The target is bacterial NADH-quinone oxidoreductase subunit F.

Target sequence: MQKEKTQTITIKVCMGSSCFARGNAANLDYIENFVKENGLDAKIEVIGSRCENNCAVGPNVIINGENCESASPVRLEAILKKYL

Starting minibinder: SHMSYSIIKVMIEEIIDHLKKIGSPQADELIDALQDILDNIDDLDAEDLEIILTEDEKKVKELAKDGDVDTDDIKFILLYLSTAKRILRRRRKS

Folding the sequences together gives this model.
Amino acid sequence: MQKEKTQTITIKVCMGSSCFARGNAANLDYIENFVKENGLDAKIEVIGSRCENNCAVGPNVIINGENCESASPVRLEAILKKYL
Amino acid sequence: SHMSYSIIKVMIEEIIDHLKKIGSPQADELIDALQDILDNIDDLDAEDLEIILTEDEKKVKELAKDGDVDTDDIKFILLYLSTAKRILRRRRKS
């Protein structure tokens, strides 16, 4: 069965203390603001995950199955704007 | 308008884990309060939840004045609280 023309994108943010303190608190805040300001609540689902043993390459943000290693608001902006 | 609190729930769970590492009677009282939030969160609007978390933040700051408390746990807890409050504040303004 093919999905309806609108497809939900999942952004998974590592919420473990190391990732969160290293930058994912700021990344989460940026993502939430981006979704809200652009009316993307129906298109983008933001979920948090507990530590997944990938902290060495952190902070980890996974967008539509692709890991944005060492994520930052600047890198997230470049990725997220294609969903506008 | 119904609001999903899934990301806020994860932050509260992380805060509880850090409070358990502190282990004081005051931390235990905060754990109980935060667990009550988790149990009822889907019935709280964003304004009420923000108010409740602001009161918890004040209690965490008071806990931080105890010289025996690990400052790293406090810093993580405060980071989670401030992040959650910003998200709630943003969602409430629409």
């Amino acid at each position: 069965m093919q999905k309806e023309k609108t497809q939900t994108i999942t952004i998974k943010v590592c919420m473990g203390s190391s990732c969160f303190a290293r930058g994912n608190a700021a990344n989460l805040d940026y993502i939430e603001n981006f979704v809200k300001e652009n009316g993307l609540d129906a298109k983008i689902e933001v979920i948090g995950s507990r530590c997944e043993n990938n902290c060495a390459v952190g902070p980890n943000v996974i967008i539509n199955g692709e890991n944005c290693e060492s994520a930052s608001p600047v890198r997230l902006e470049a990725i997220l704007k294609k969903y506008l | 308008s119904h609001m999903s609190y899934s990301i806020i729930k994860v932050m509260i769970e992380e805060i509880i884990d850090h409070l358990k590492k502190i282990g004081s009677p005051q931390a235990d009282e905060l754990i109980d309060a935060l667990q009550d939030i988790l149990d009822n969160i889907d019935d709280l609007d964003a304004e009420d939840l923000e108010i409740i978390l602001t009161e918890d933040e004040k209690k965490v700051k008071e806990l931080a004045k105890d010289g025996d408390v690990d400052t790293d746990d406090i810093k993580f807890i405060l980071l989670y609280l401030s992040t959650a409050k910003r998200i709630l504040r943003r969602r409430r303004k629409s």

All structures and changes in binding described here are computed predictions, not measurements.

The first candidate makes I7L/V60A/T71R in the starting binder, our initial template. Only Ile7 touches the target, at Met15, Leu28 and Ile47. Predicted binding is about the same, so the template stays. Leu7 trades target Met15 for Val46, perhaps an even exchange, and binder His18 loses its hydrogen bond to target Ser17.

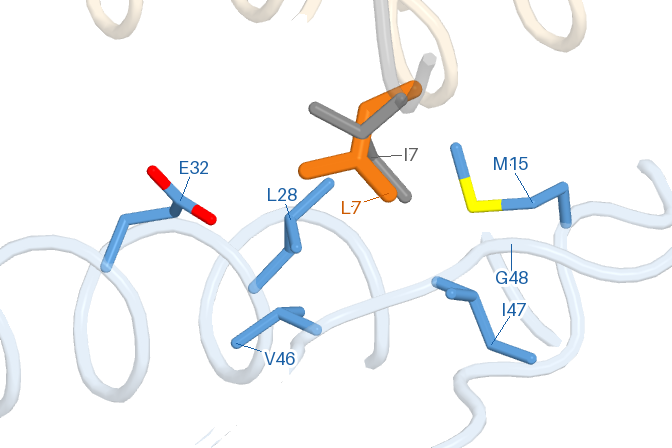
I7L near target Met15, Leu28, Val46 and Ile47, with the old side chain gray, the new one orange and target residues blue. Each close-up shows one of several predicted models, with close polar atoms joined by dashes; the text counts only contacts that most of the models share.

Next comes E14I/Y80I/R90Y/S94Q. Binder Glu14 forms a salt bridge with target Arg50, while Tyr80 covers target Phe20 and hydrogen-bonds to the backbone of Met15 and Ser17. Arg90 engages target Asp29, Glu32, Asn33 and Lys36, the last also bonded by binder Ser94. Expected affinity hardly moves, and the edits are dropped. Ile14 meets target Met15 and Arg50, Ile80 retains Phe20, and Tyr90 hydrogen-bonds to Asp29, so new contacts may offset the lost polar ones.

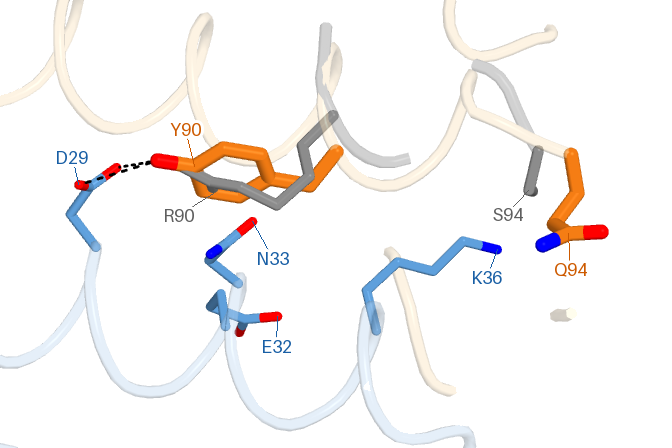
R90Y/S94Q beside target Asp29, Glu32, Asn33 and Lys36.

E14D/H18R/R91Y alters the binder's links to target Arg50, Ser17 and Glu32, respectively. Predicted binding is far weaker. The complex cannot be modelled reliably, so there are no contacts to interpret, though an arginine near target Arg50 could plausibly cause repulsion.

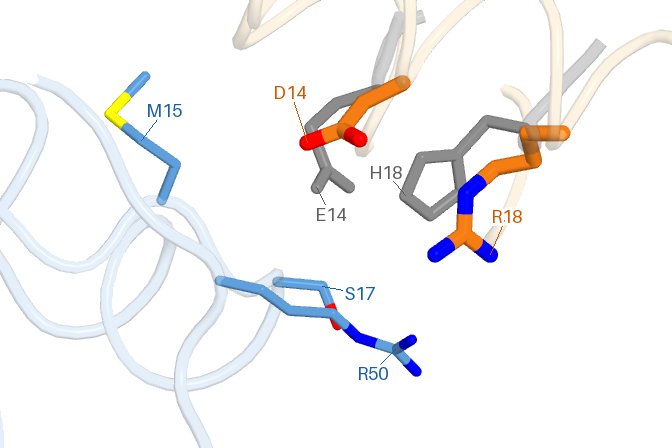
E14D/H18R near target Met15, Ser17 and Arg50.

In M3Y/S6G/V10I/D73N, binder Val10 starts against target Met15, Ser6 grazes Val46, and the other two make no lasting contact. This candidate is expected to enhance affinity and becomes the template. Ile10 extends to target Gly48 and Arg50 while keeping Met15. Its extra carbon probably fills space, although the four edits cannot be separated.

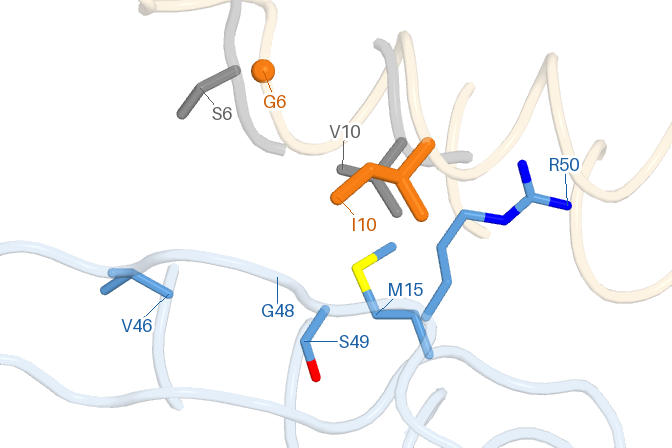
V10I/S6G near target Met15, Val46, Gly48 and Arg50.

E13G/Y80F/R91L replaces the binder's Glu13, paired with target Arg50, Tyr80, bonded to the target backbone, and Arg91, paired with target Glu32. A large drop in affinity is predicted. Phe80 still lies against target Ser17 and Phe20 but lacks the hydroxyl, and both salt bridges vanish. The combined polar losses are the likely cause, and glycine may also loosen the helix.

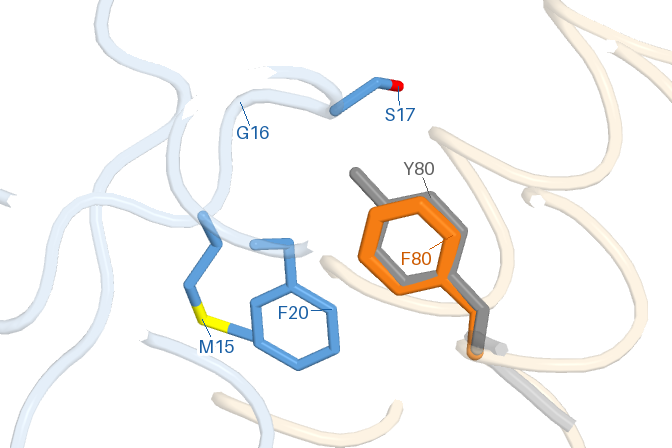
Y80F beside target Met15, Ser17 and Phe20.

S4M/I7L pairs an edit at binder Ser4, which is out of contact, with one at Ile7, now touching target Met15, Leu28, Glu32 and Ile47. Predicted binding is stronger, and both edits join the template. Leu7 gains target Val46 and this time keeps Met15, while binder Arg90 and Arg91 add salt bridges to target Glu32 and Asp41, respectively. Since I7L brought no gain earlier, any benefit may depend on its neighbours, including the non-contacting Met4.

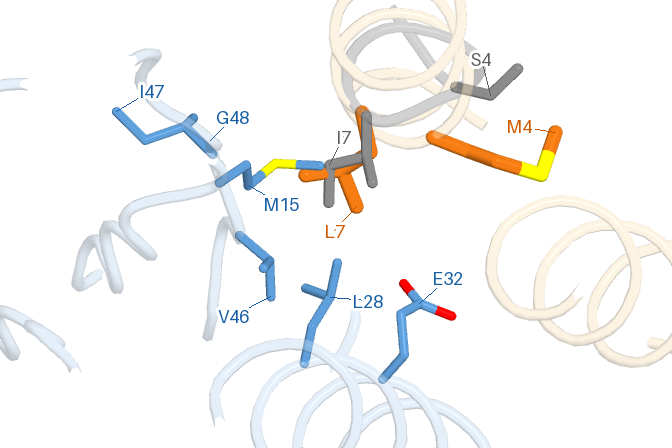
S4M/I7L near target Met15, Leu28, Val46 and Ile47.

E29A/L34M/N40R changes residues on the binder's second helix, none in regular contact with the target. It is expected to reduce affinity. The replacements make no contact either, yet binder Tyr3 loses the hold it has acquired on target Glu32 and Val46, and Arg90 loses its Glu32 bridge. Any effect is presumably indirect.

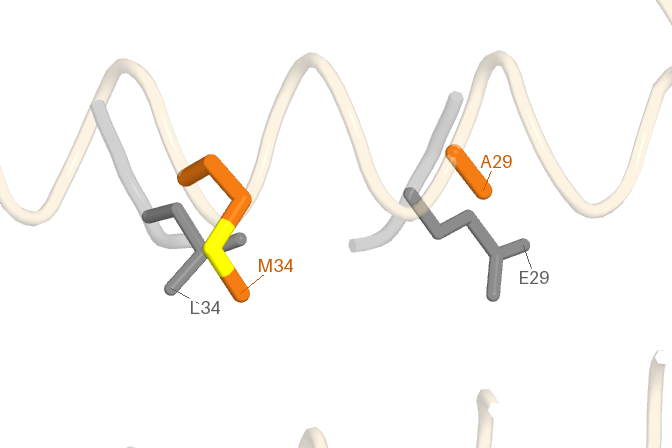
E29A/L34M, with no target residue close enough to draw.

With F76W/Y80F/R90K, the residues replaced are binder Phe76, resting on target Ser17 and Ala21, the backbone-bonding Tyr80, and Arg90, which bridges target Asp29 and Glu32. Predicted binding is much weaker. Trp76 keeps only Ala21, Phe80 only Phe20, and Lys90 bridges Asp29 but not Glu32. Charge alone may not replace arginine's broad, forked tip, though the other losses could matter as much.

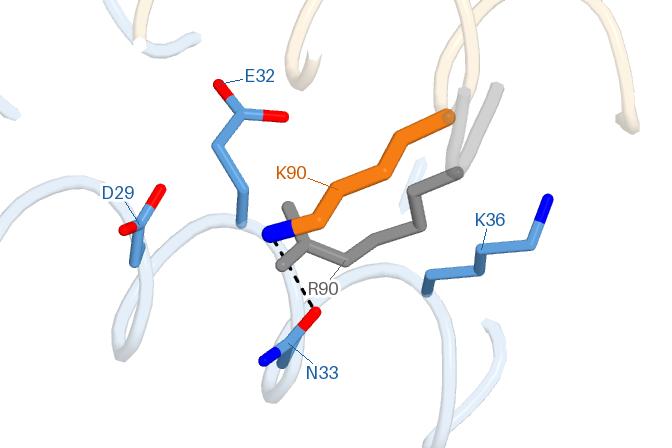
R90K facing target Asp29, Glu32, Asn33 and Lys36.

The next candidate is L7Y/L79V/R91H/K93W. Binder Leu7 sits in the target's hydrophobic patch around Met15, Leu79 covers target Phe20, Ala21 and Ala25, Arg91 bridges target Glu32 and Asp41, and Lys93 is free. Modelled affinity falls. Tyr7 gives up Ile47 for Glu32, Val79 reaches only Phe20, and His91 offers just a hydrogen bond to Glu32, suggesting both poorer fit and lost charge pairing.

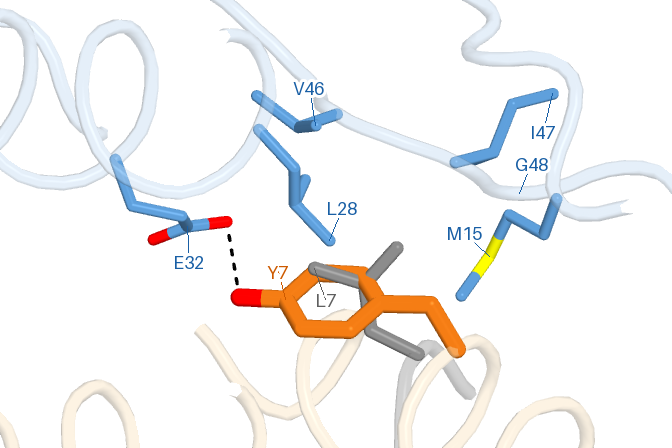
L7Y among target Met15, Leu28, Glu32, Val46 and Ile47.

F76L/L79V/R86Q/R90I edits the binder's fourth helix, where Phe76 and Leu79 share target Ala21, and Arg86 and Arg90 both meet target Asp29. Predicted binding is weaker. Leu76 and Val79 leave Ala21 uncovered, and Ile90 stays against the target helix without salt bridges. A new hydrogen bond from Gln86 to Asp29 apparently cannot compensate.

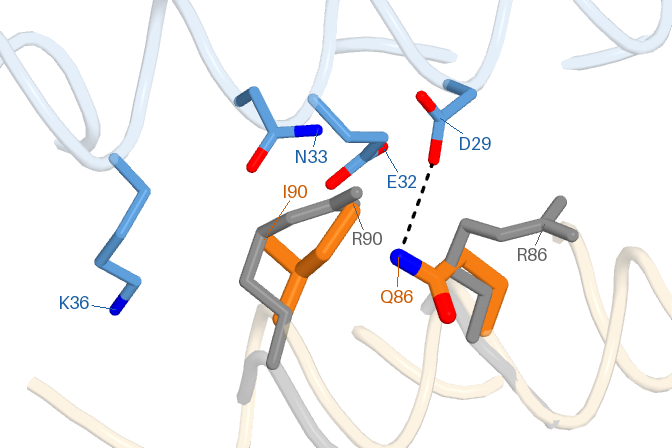
R86Q/R90I beside target Asp29, Glu32, Asn33 and Lys36.

E13L/Y80N/I87A/R90S takes in binder Ile87, which leans on target Leu28 and Glu32, along with the residues that hold target Arg50, the backbone near Phe20, and Asp29. This is expected to reduce affinity sharply. Leu13 only brushes Arg50, Asn80 makes no backbone bonds, Ala87 falls out of reach, and Ser90 retains just a backbone hydrogen bond with Lys36. The damage is probably cumulative.

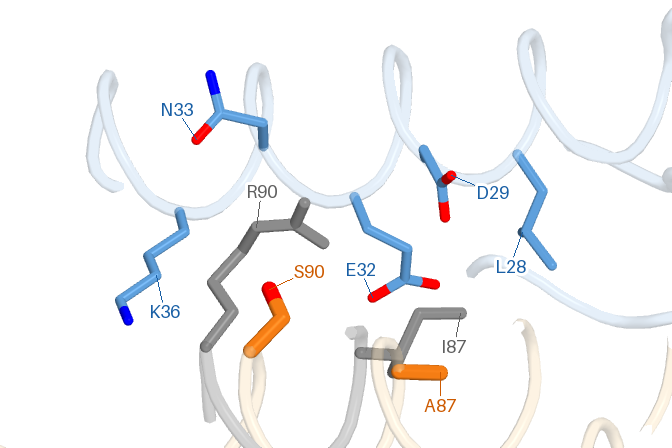
I87A/R90S opposite target Leu28, Asp29, Glu32 and Lys36.

E14M/I87M puts methionine in place of the binder residues meeting target Arg50 and the Leu28/Glu32 pair. Predicted binding is essentially unchanged, and the template stands. Met14 lies along Arg50, and Met87 keeps isoleucine's partners. The lost salt bridge may be tolerable because binder Glu13 and Asp17 still pair with that arginine.

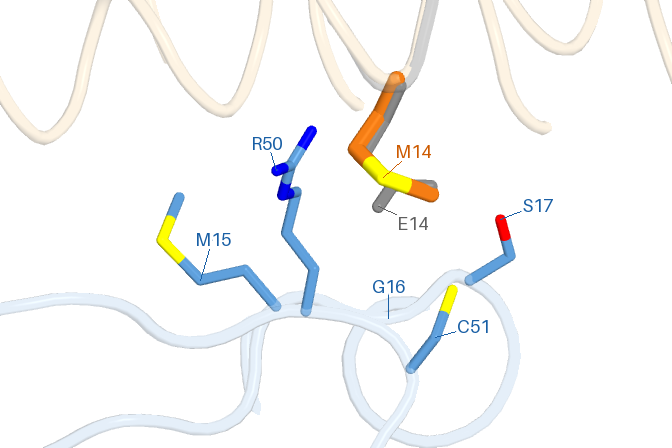
E14M near target Met15, Ser17 and Arg50.

In F76M/I77V/K85R, only binder Phe76 touches the target, at Ser17 and Ala21. The prediction is for stronger binding, making this the new template. Met76 has the same partners, Val77 and Arg85 have none, and binder Leu79 loses target Ala21. A flexible methionine might fit better than a ring, but the contacts do not explain the gain.

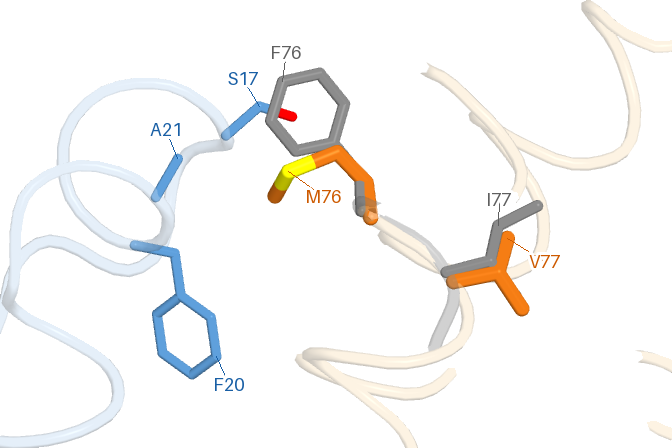
F76M/I77V near target Ser17, Phe20 and Ala21.

I10V/R90Q/R91E shortens binder Ile10, which spans target Met15, Gly48 and Arg50, and replaces the arginines facing target Asp29, Glu32 and Asp41. Predicted affinity declines. Val10 no longer reaches Arg50, Gln90 only skims the surface, and Glu91 pairs with target Lys36 instead. That pairing seems poor compensation on a mostly acidic patch.

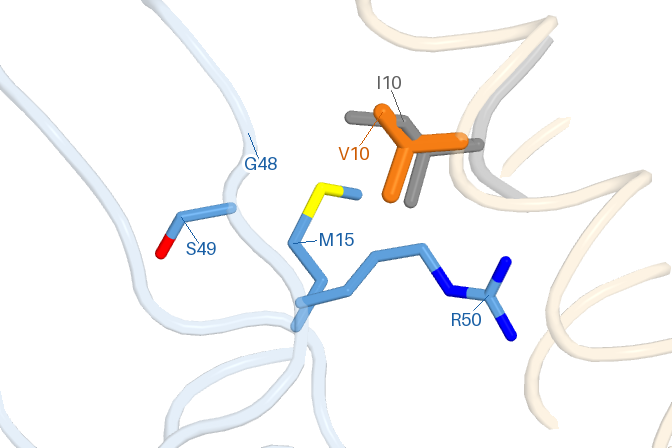
I10V beside target Met15, Gly48 and Arg50.

For Y3F/E14L, binder Tyr3 begins hydrogen-bonded to target Glu32 and nestled against Val35, Glu45 and Val46, with Glu14 bridging target Arg50. Predicted binding is weaker. Phe3 shifts to target Asp41, Leu14 touches Met15 and Arg50, and binder His18 loses its bond to target Ser17. Because other hydrophobic residues were tolerated at position 14, the missing hydroxyl is the likelier cause, perhaps because it anchors the ring.

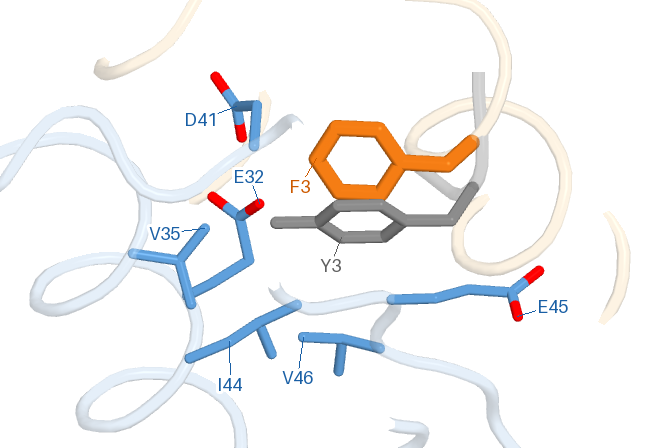
Y3F near target Glu32, Val35, Asp41, Glu45 and Val46.

L7I/I10V/A27G restores the binder's original residues at two positions flanking target Met15 and edits the non-contacting Ala27. The candidate is expected to reduce affinity. Ile7 keeps all of leucine's partners, but Val10 loses target Gly48 and Arg50. This again suggests that position 10 needs isoleucine's reach, although a helical glycine could contribute.

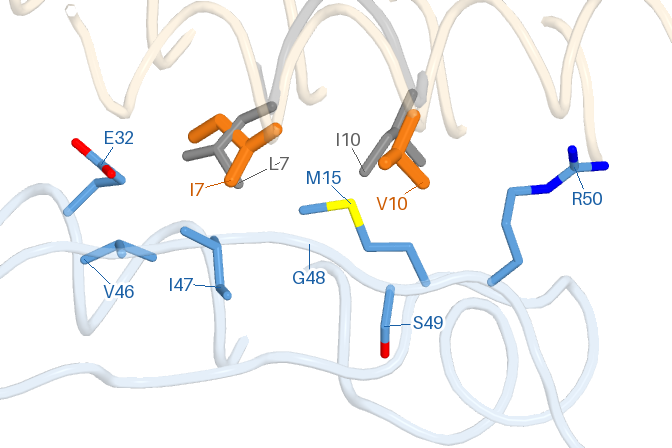
L7I/I10V near target Met15, Val46, Gly48 and Arg50.

E14Q/R91K makes conservative swaps at binder Glu14, paired with target Arg50, and Arg91, paired with target Glu32 and Asp41. Binding is predicted to weaken. Gln14 hydrogen-bonds to Ser17 and Arg50, whereas Lys91 makes no persistent contact and binder Arg90 loses its Glu32 bridge. Arginine's length and shape probably matter at position 91.

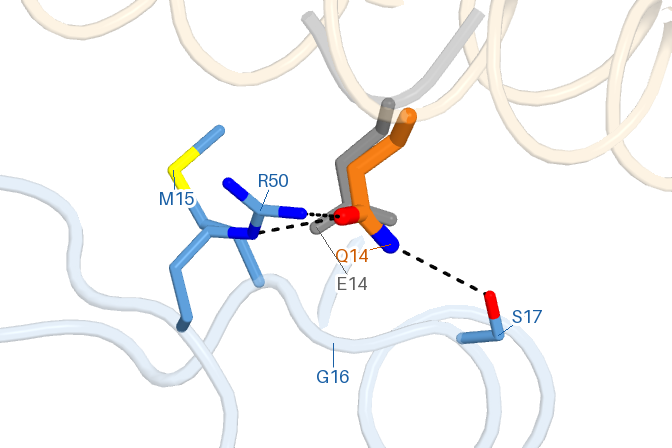
E14Q beside target Ser17 and Arg50.

R90A/R91E changes only the two binder arginines that cover target Asp29, Glu32, Asn33, Lys36 and Asp41. Expected affinity is lower. Ala90 touches nothing consistently, and Glu91 again turns to Lys36. With no other edits involved, this is the clearest evidence for the pair's value, though it cannot divide the credit between them.

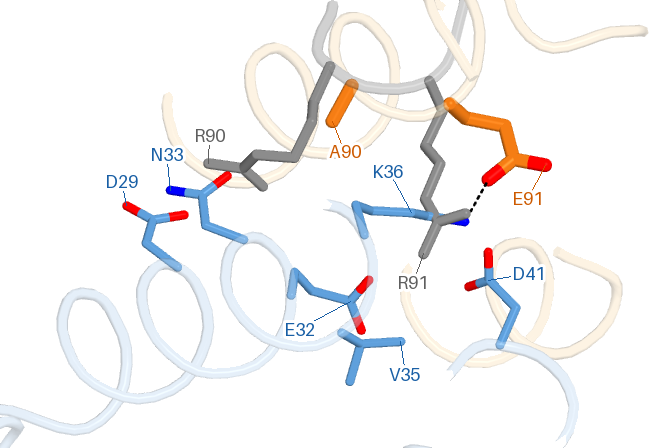
R90A/R91E opposite target Asp29, Glu32, Lys36 and Asp41.

Y3Q/E14K/D17L/L79A replaces binder Tyr3, anchored at target Glu32, two acids paired with target Arg50, and Leu79, resting on target Phe20 and Ala25. Predicted binding is weaker. Gln3, Lys14 and Ala79 make only glancing contact, and Leu17 makes none. Lost packing and a positive charge beside Arg50 probably both contribute.

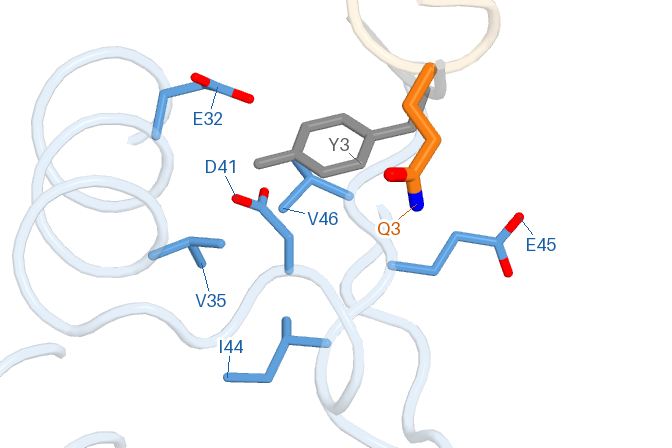
Y3Q near target Glu32, Asp41, Ile44, Glu45 and Val46.

The best design overall carries M3Y/S4M/S6G/I7L/V10I/D73N/F76M/I77V/K85R. It has a confidently modelled interface and is predicted to bind far more strongly than the start.

Final sequence: SHYMYGLIKIMIEEIIDHLKKIGSPQADELIDALQDILDNIDDLDAEDLEIILTEDEKKVKELAKDGDVDTDNIKMVLLYLSTARRILRRRRKS

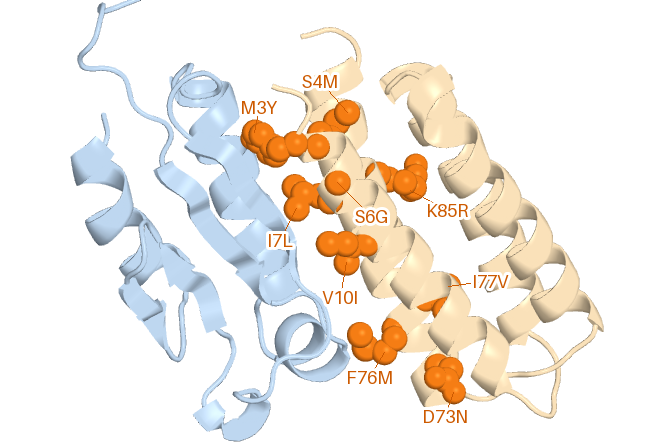
The final complex, with the target pale blue, the binder pale orange and side chains that differ from the start shown as orange spheres.

The predictions favor a binder that uses its first and fourth helices to combine hydrophobic packing with matched charges. On the first, that means aliphatic Leu7, Ile10 and Met11 around target Met15, and Tyr3 hydrogen-bonding to target Glu32. Binder Glu13, Glu14 and Asp17 pair with target Arg50, though position 14 can accept methionine, and His18 bonds to target Ser17.

On the fourth helix, the predictions favor Met76, Leu79, Tyr80 and Thr83 over the target's Ser17 to Ala25 stretch, and isoleucine or methionine at position 87 against target Leu28. Binder Arg90 and Arg91 suit the target's acidic Asp29, Glu32 and Asp41. Tyr80 and Arg90 were replaced without a predicted penalty only in the candidate carrying isoleucine and tyrosine there.

The edits to avoid, judged mostly from combined changes, are shrinking binder positions 10, 79 or 87, swapping either interface tyrosine for phenylalanine, placing positive charge near target Arg50, and replacing the arginine pair, even with lysine.